# A helical minibinder against a putative zinc-binding protein

The surface this binder covers, on a putative zinc-binding protein from Reinekea sp., consists of a loop, the helix that follows it, and part of a neighbouring helix. It mixes exposed backbone and hydroxyl groups with nonpolar and charged side chains. The 64-residue minibinder meets it mainly through helices 2 and 3.

Target sequence: MWPQVNTKKPIIYSCSGCSNVAQLANDIAIALDREGYCEMSCIAGLGGDVPSLVKKAVSAEEIIAIDGCKLACTKQTLARHNLSASTYIDLSEFGFRKRQHCDFSCTDSMLALKKVHNILGLDT

Starting binder: NRYVRRVFREVARRILAKGENISDKEIEEIFKEVAEEHGMTPYEVRELRRMLRDWLFRHFRPLQ

Predicted structure:
Amino acid sequence: MWPQVNTKKPIIYSCSGCSNVAQLANDIAIALDREGYCEMSCIAGLGGDVPSLVKKAVSAEEIIAIDGCKLACTKQTLARHNLSASTYIDLSEFGFRKRQHCDFSCTDSMLALKKVHNILGLDT
Amino acid sequence: NRYVRRVFREVARRILAKGENISDKEIEEIFKEVAEEHGMTPYEVRELRRMLRDWLFRHFRPLQ
């Protein structure tokens, strides 16, 4: 009846910078983790070459990566370890304006989450 | 956090009171007003934002 409950979830990484779009990427990753679609892991651990976190990334069957802008910090951090995302999401393609040192709105977050659900094939 | 959930219920109540045609701008205005009225910390505001986002995503009309 149900999918196997012990099927490995994708691991998701997001950028964590101070811009509104970087914070938005982080917020979406957290939402997907809390919904149970994926397990969020620490991008800073990959950037710092933390052995257990690198091992987790290397052993992942599927990686989702979300970046807030064209700098692509999450993508570049994965590439540092010869990894690439199974699904890569660049929020700058969603039309959000990048601003430093400010927050995203709840309505922008709702729209971004809907777009991400569509990309990932989550029909809700 | 029970406190943030109580504040969220007030936000939701005001949004529903505006009716089905409430705009994104009106939603953000209500959010800001309620958070300011309760003197919320930045951490509480972030949690409130996520609760409201989730509520809008699951239970309210798609924002245009």
């Amino acid at each position: 009846m149900w999918p196997q409950v012990n099927t490995k979830k994708p691991i998701i990484y997001s950028c964590s910078g101070c811009s509104n779009v970087a914070q938005l990427a982080n917020d979406i990753a957290i939402a997907l983790d809390r919904e149970g679609y994926c397990e969020m892991s620490c991008i800073a651990g990959l950037g710092g070459d933390v052995p257990s976190l690198v091992k987790k990334a290397v052993s992942a069957e599927e990686i989702i990566a979300i970046d807030g802008c064209k700098l692509a910090c999450t993508k570049q951090t994965l590439a540092r370890h010869n990894l690439s995302a199974s699904t890569y999401i660049d929020l700058s393609e969603f039309g959000f304006r990048k601003r430093q040192h400010c927050d995203f709105s709840c309505t922008d977050s709702m729209l971004a989450l809907k777009k991400v659900h569509n990309i990932l094939g989550l029909d809700t | 956090n029970r406190y943030v959930r109580r504040v969220f219920r007030e936000v939701a109540r005001r949004i529903l009171a505006k009716g089905e045609n409430i705009s994104d701008k009106e939603i953000e205005e209500i959010f800001k007003e309620v958070a300011e009225e309760h003197g919320m910390t930045p951490y509480e505001v972030r949690e409130l934002r996520r609760m409201l986002r989730d509520w809008l995503f699951r239970h309210f009309r798609p924002l245009q």

Nothing here is measured in a laboratory: structures and outcomes alike are computed. Each candidate is built on the best design so far, and mutations always refer to the binder.

## Helices 2 and 3 and the tail

The first candidate, E29Q, removes the charge from the binder's Glu29, a helix 2 residue with no lasting target contact. Its predicted affinity seems about the same as that of the starting design. Gln29 makes no lasting contact either, which probably explains the indifference, and the mutation is dropped.

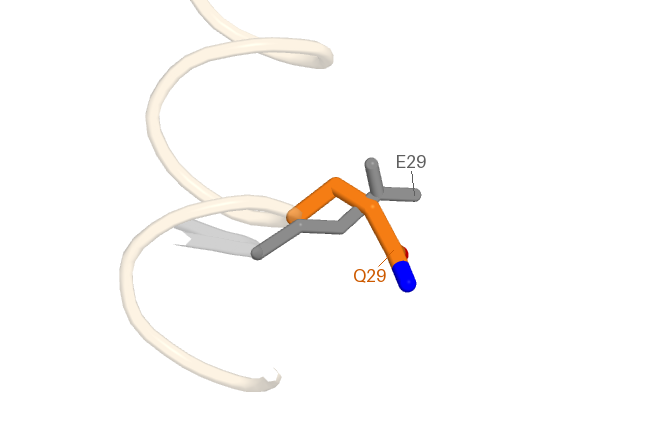
E29Q, with the old side chain gray and the new one orange; target residues, blue in the close-ups, are too distant to appear here. Here and below, any dashes link polar atoms that lie close in one sampled model; the text follows the consensus of the predictions, so the two can differ.

The next candidate combines R50G, L52W, R53L and F57W in helix 3. The binder's Arg50 and Arg53 both form salt bridges with target Asp27, and Arg53 also hydrogen-bonds to target Ser109 and lies against Met110 and Leu113. Binder Leu52 touches target Cys106, while binder Phe57 covers target Met110, Leu113, Lys114 and His117. The computed effect is strongly unfavorable for binding. The variant cannot be placed reliably on the target and is discarded. Lost salt bridges, bulky tryptophans or a helix-loosening glycine could each contribute.

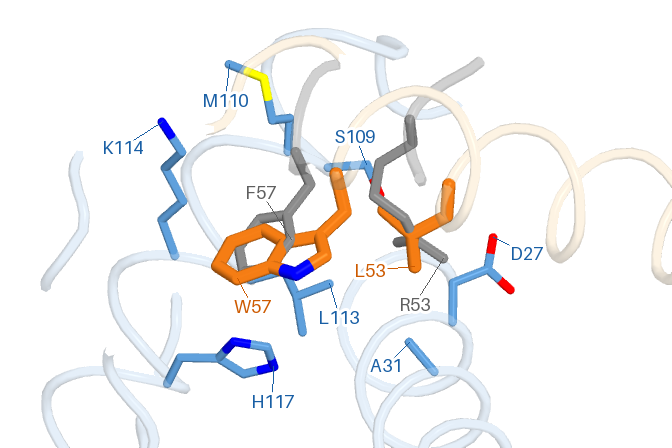
R53L and F57W near target Asp27, Ser109, Met110, Leu113, Lys114 and His117.

P62W replaces a proline in the binder's tail that rests on target Lys114. Against the starting design, predicted binding is roughly a tie, so proline stays. Trp62 finds no consistent partner, suggesting that the original contact contributes little.

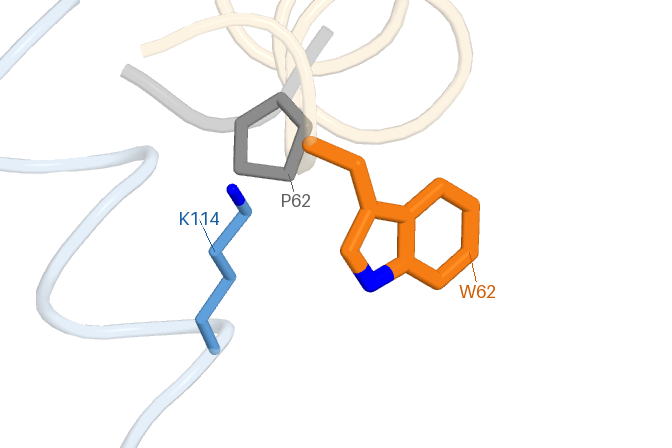
P62W beside target Lys114.

## Around the start of the target helix

E28D shortens the binder's Glu28 in helix 2, which touches target Ser105 and Thr107 and hydrogen-bonds to the Thr107 side chain and the backbone of Cys106 and Thr107. The variant's modelled affinity is higher, and it becomes the best design so far. Asp28 keeps both kinds of bond to target Thr107 and exchanges the Cys106 backbone for Ser105. A carboxylate suits the exposed amides at the start of a helix, and the shorter side chain may hold it there with less flexibility to lose.

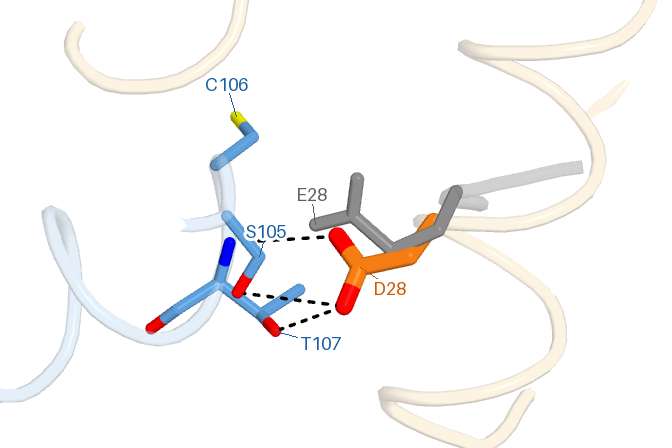
E28D with target Ser105, Cys106 and Thr107.

D24E, R49K, F57M and F60N come together. Binder Asp24 touches target Thr107, and binder Arg49 pairs with target Asp103, bonds to the Phe104 backbone and leans on Phe104 and Cys106. Binder Phe57 meets target Leu113, Lys114 and His117, while Phe60 in the tail has no regular partner. The expected effect on binding is about neutral, and none is kept. Glu24 and Lys49 reproduce the old contacts, Met57 trades target His117 for Met110, and Asn60 stays free. Binder Arg46 also reaches target Asp103 and Phe104, and binder Leu63 reaches target Met110, so added contacts need not mean a better design.

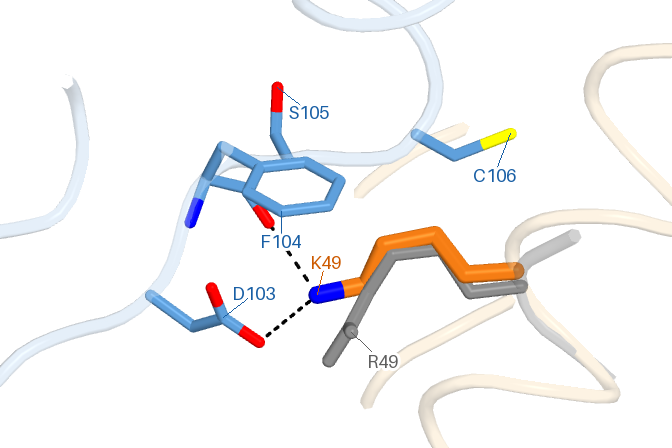
R49K with target Asp103, Phe104, Ser105 and Cys106.

L56Y changes a helix 3 leucine that only grazes target Cys106, Thr107 and Met110. In predicted binding, the advantage goes to the best design so far by a wide margin. No dependable arrangement of the complex emerges, and leucine stays. A lightly touching residue may still sit in a space too tight for a tyrosine ring.

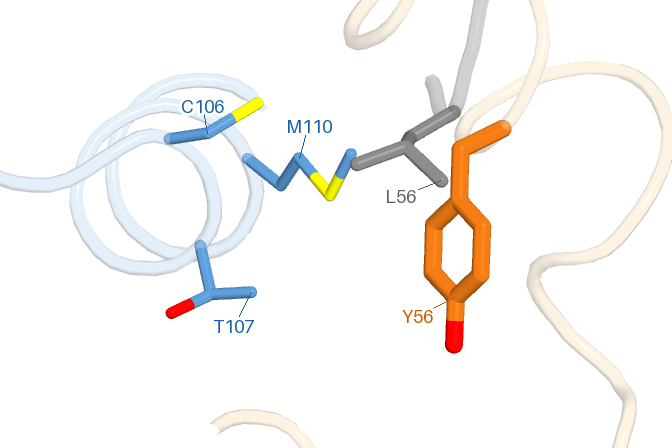
L56Y with target Cys106, Thr107 and Met110.

L52V trims the helix 3 leucine that rests on target Cys106. Computed affinity is higher than for the best design so far, and the mutation is carried forward with E28D. Val52 retains the contact, and binder Phe31 now reaches the same cysteine. The smaller side chain plausibly lets both binder helices settle around it.

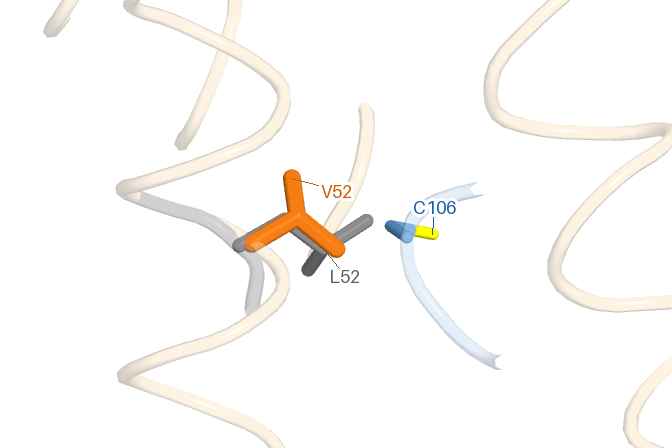
L52V beside target Cys106.

V52A cuts back that valine, still facing target Cys106, to a methyl side chain. The predicted effect is essentially neutral, so valine remains. Ala52 also touches the cysteine, suggesting that small size matters more here than valine's branching.

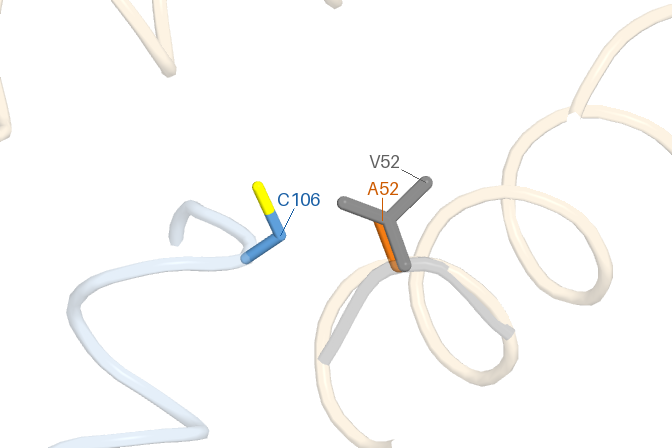
V52A beside target Cys106.

## Helix 3 across the target helices

R53M replaces the binder arginine that pairs with target Asp27, bonds to Ser109 and lies along Met110 and Leu113. The best design so far holds a large advantage in modelled binding and is retained. The variant has no trustworthy placement. Methionine offers a long nonpolar chain but cannot reproduce the polar bonds, so their loss is the likely cause.

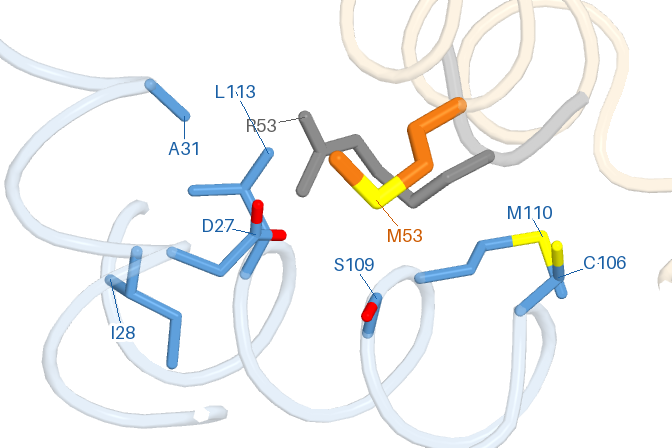
R53M among target residues including Asp27, Ser109, Met110 and Leu113.

F57L removes the binder's aromatic ring from beside target Leu113, Lys114 and His117. Predicted affinity appears about unchanged, and the candidate is set aside. Leu57 touches target Met110, Leu113 and Lys114, so this patch apparently accepts an aliphatic side chain as readily as a ring.

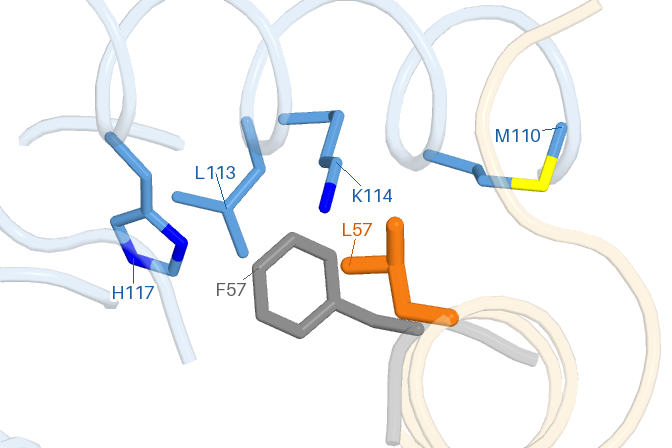
F57L with target Met110, Leu113, Lys114 and His117.

R53F puts a ring where binder Arg53 engages target Asp27, Ser109, Met110 and Leu113. The computed effect on binding is very unfavorable, and arginine is kept. With no reliable complex to inspect, we can only infer that nonpolar bulk again fails to replace a charged hydrogen-bond donor.

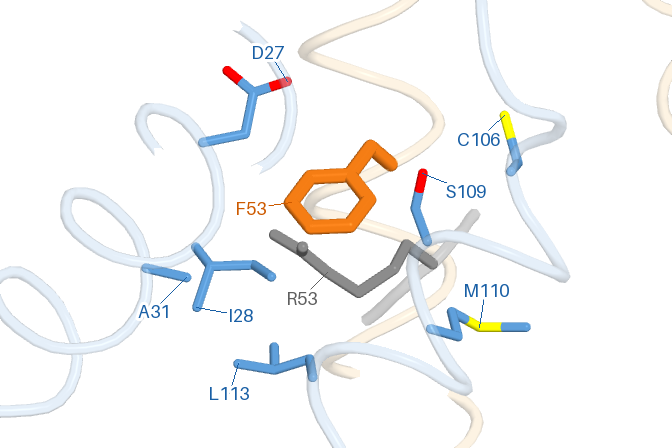
R53F among target residues including Asp27, Ser109, Met110 and Leu113.

## The rim and centre of the interface

F8L, D24L, H38N and F57L form the next candidate. Binder Phe8 in helix 1 and His38 in helix 2 have no persistent target contacts. Binder Asp24 touches target Thr107, and binder Phe57 meets target Leu113, Lys114 and His117. Predicted binding favors the variant over the best design so far, and all four mutations are adopted. Leu8 and Asn38 remain off the interface, Leu24 rests on target Thr107, and Leu57 lies on target Met110 and Leu113. Leucine may suit the threonine's methyl group better than aspartate does. However, only F57L has been tried alone, with little effect, so the gain cannot be assigned.

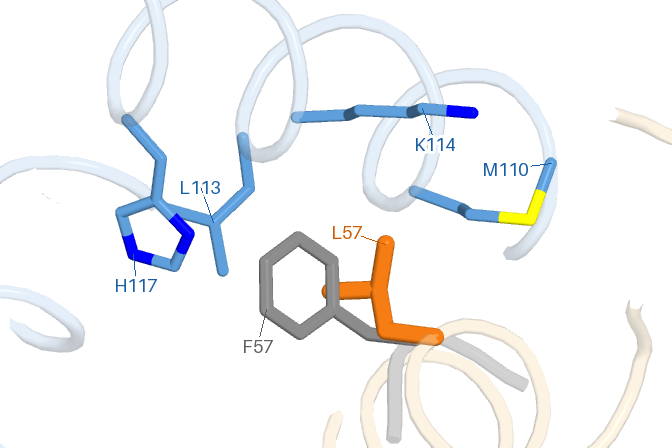
F57L, from the combined candidate, with target Met110, Leu113, Lys114 and His117.

L16R and K18R in helix 1 accompany R50S and D54N in helix 3. Neither helix 1 residue engages the target. Binder Arg50 pairs with target Asp27 but sits near the positive Arg34, while binder Asp54 lies near the target's negative Glu35. The variant's expected affinity is higher, making it the best design so far. Ser50 just brushes target Asp27, and the other new residues make no stable contact. Relief of like-charge repulsion may outweigh the lost salt bridge, although no mutation is isolated.

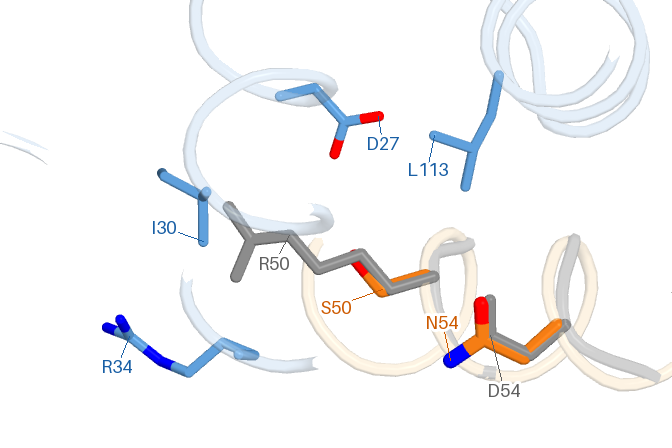
R50S and D54N with target Asp27, Ile30, Arg34 and Leu113.

I27V shortens the binder's Ile27, which sits in helix 2 against target Thr107. The modelled effect on binding is close to neutral, and isoleucine stays. Val27 preserves the contact, so the extra carbon probably adds little.

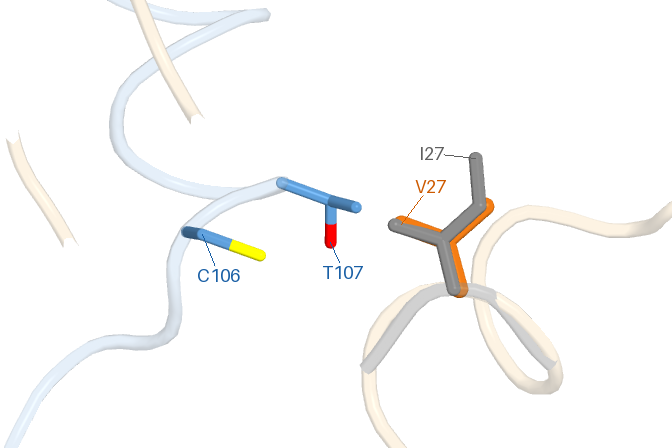
I27V with target Cys106 and Thr107.

L24M, D28S, R53H and L57I span both interface helices. Binder Leu24 now touches target Thr107 and Leu111, and binder Asp28 bonds to target Ser105 and Thr107. Binder Arg53 holds target Asp27 and Ser109, while binder Leu57 covers target Met110, Leu113 and Lys114. Predicted binding heavily favors the best design so far, which stands. The variant's position on the target is uncertain. Histidine is shorter than arginine and mostly uncharged, so the result fits the other replacements at position 53, though the accompanying mutations may contribute.

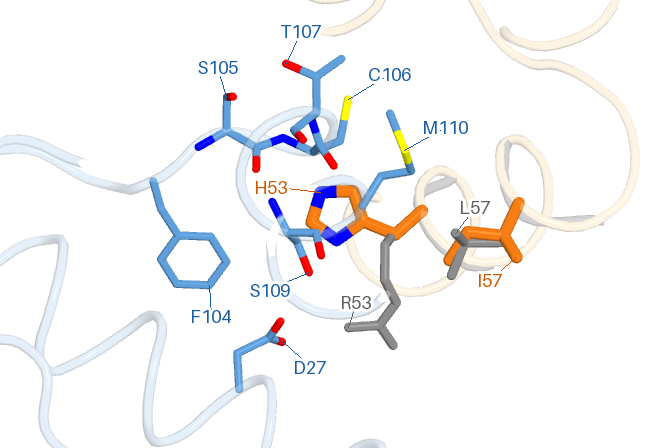
R53H and L57I, with the variant laid onto the earlier design's pose, near target residues including Asp27, Ser109 and Met110.

Another candidate joins F31I, R49M, R53I and L63W. Binder Phe31 touches target Cys106, and binder Arg49 bonds to the target's Phe104 backbone while lying along Phe104 to Cys106. Binder Arg53 has its usual partners, including target Asp27 and Ser109. In the tail, Leu63 touches target Met110 and bonds through its backbone to target Lys114. Computed affinity is far lower than for the best design so far, and the set is rejected. No convincing complex is predicted. Losing the polar bonds of both arginines is a plausible cause, but the four effects cannot be separated.

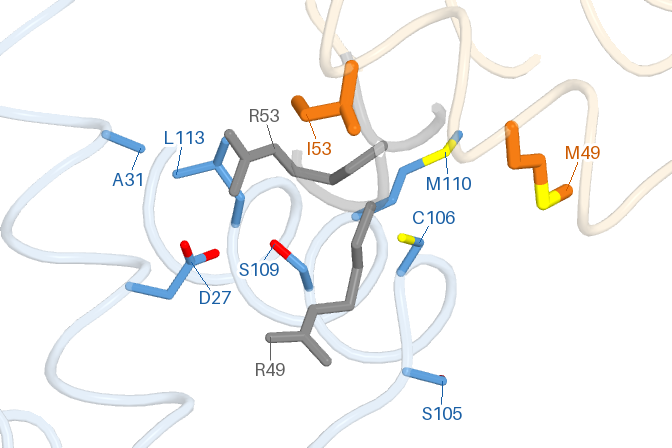
R53I and R49M with target residues including Asp27, Ser105, Cys106 and Ser109.

## The interface as a whole

The overall best design carries F8L, L16R, K18R, D24L, E28D, H38N, R50S, L52V, D54N and F57L. It is predicted to bind far better than the starting design, and its interface is modelled with confidence.

Final binder: NRYVRRVLREVARRIRARGENISLKEIDEIFKEVAEENGMTPYEVRELRSMVRNWLLRHFRPLQ

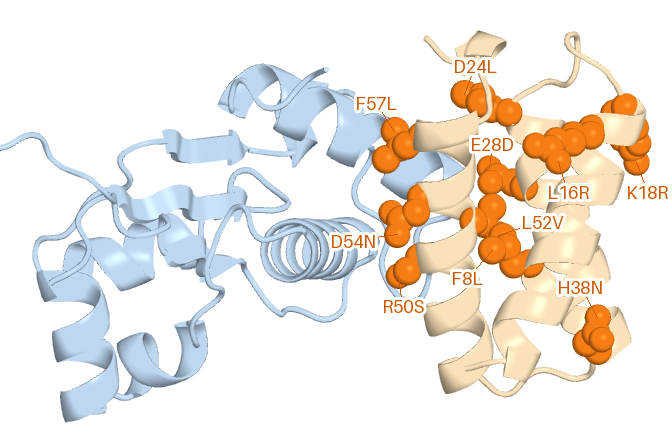
The final complex, with the target pale blue, the binder pale orange and side chains that differ from the start as orange spheres.

The predictions favor, above all, arginine at binder position 53, linking target Asp27 and Ser109. They also favor aspartate at 28 against target Ser105 and Thr107, and a small side chain at 52, which seems to let binder Phe31 join it on target Cys106. Binder Arg49 bonds to the target's loop backbone, a contact that lysine can also make.

Around these, binder leucines 24, 56, 57 and 63 and Ile27 provide nonpolar cover for the target helix from Thr107 to Lys114, with some latitude at positions 27 and 57. The predictions disfavor nonpolar replacements for binder Arg53 and tyrosine at 56. More tentatively, they favor neutral side chains at 50 and 54, avoiding like charges beside target Arg34 and Glu35.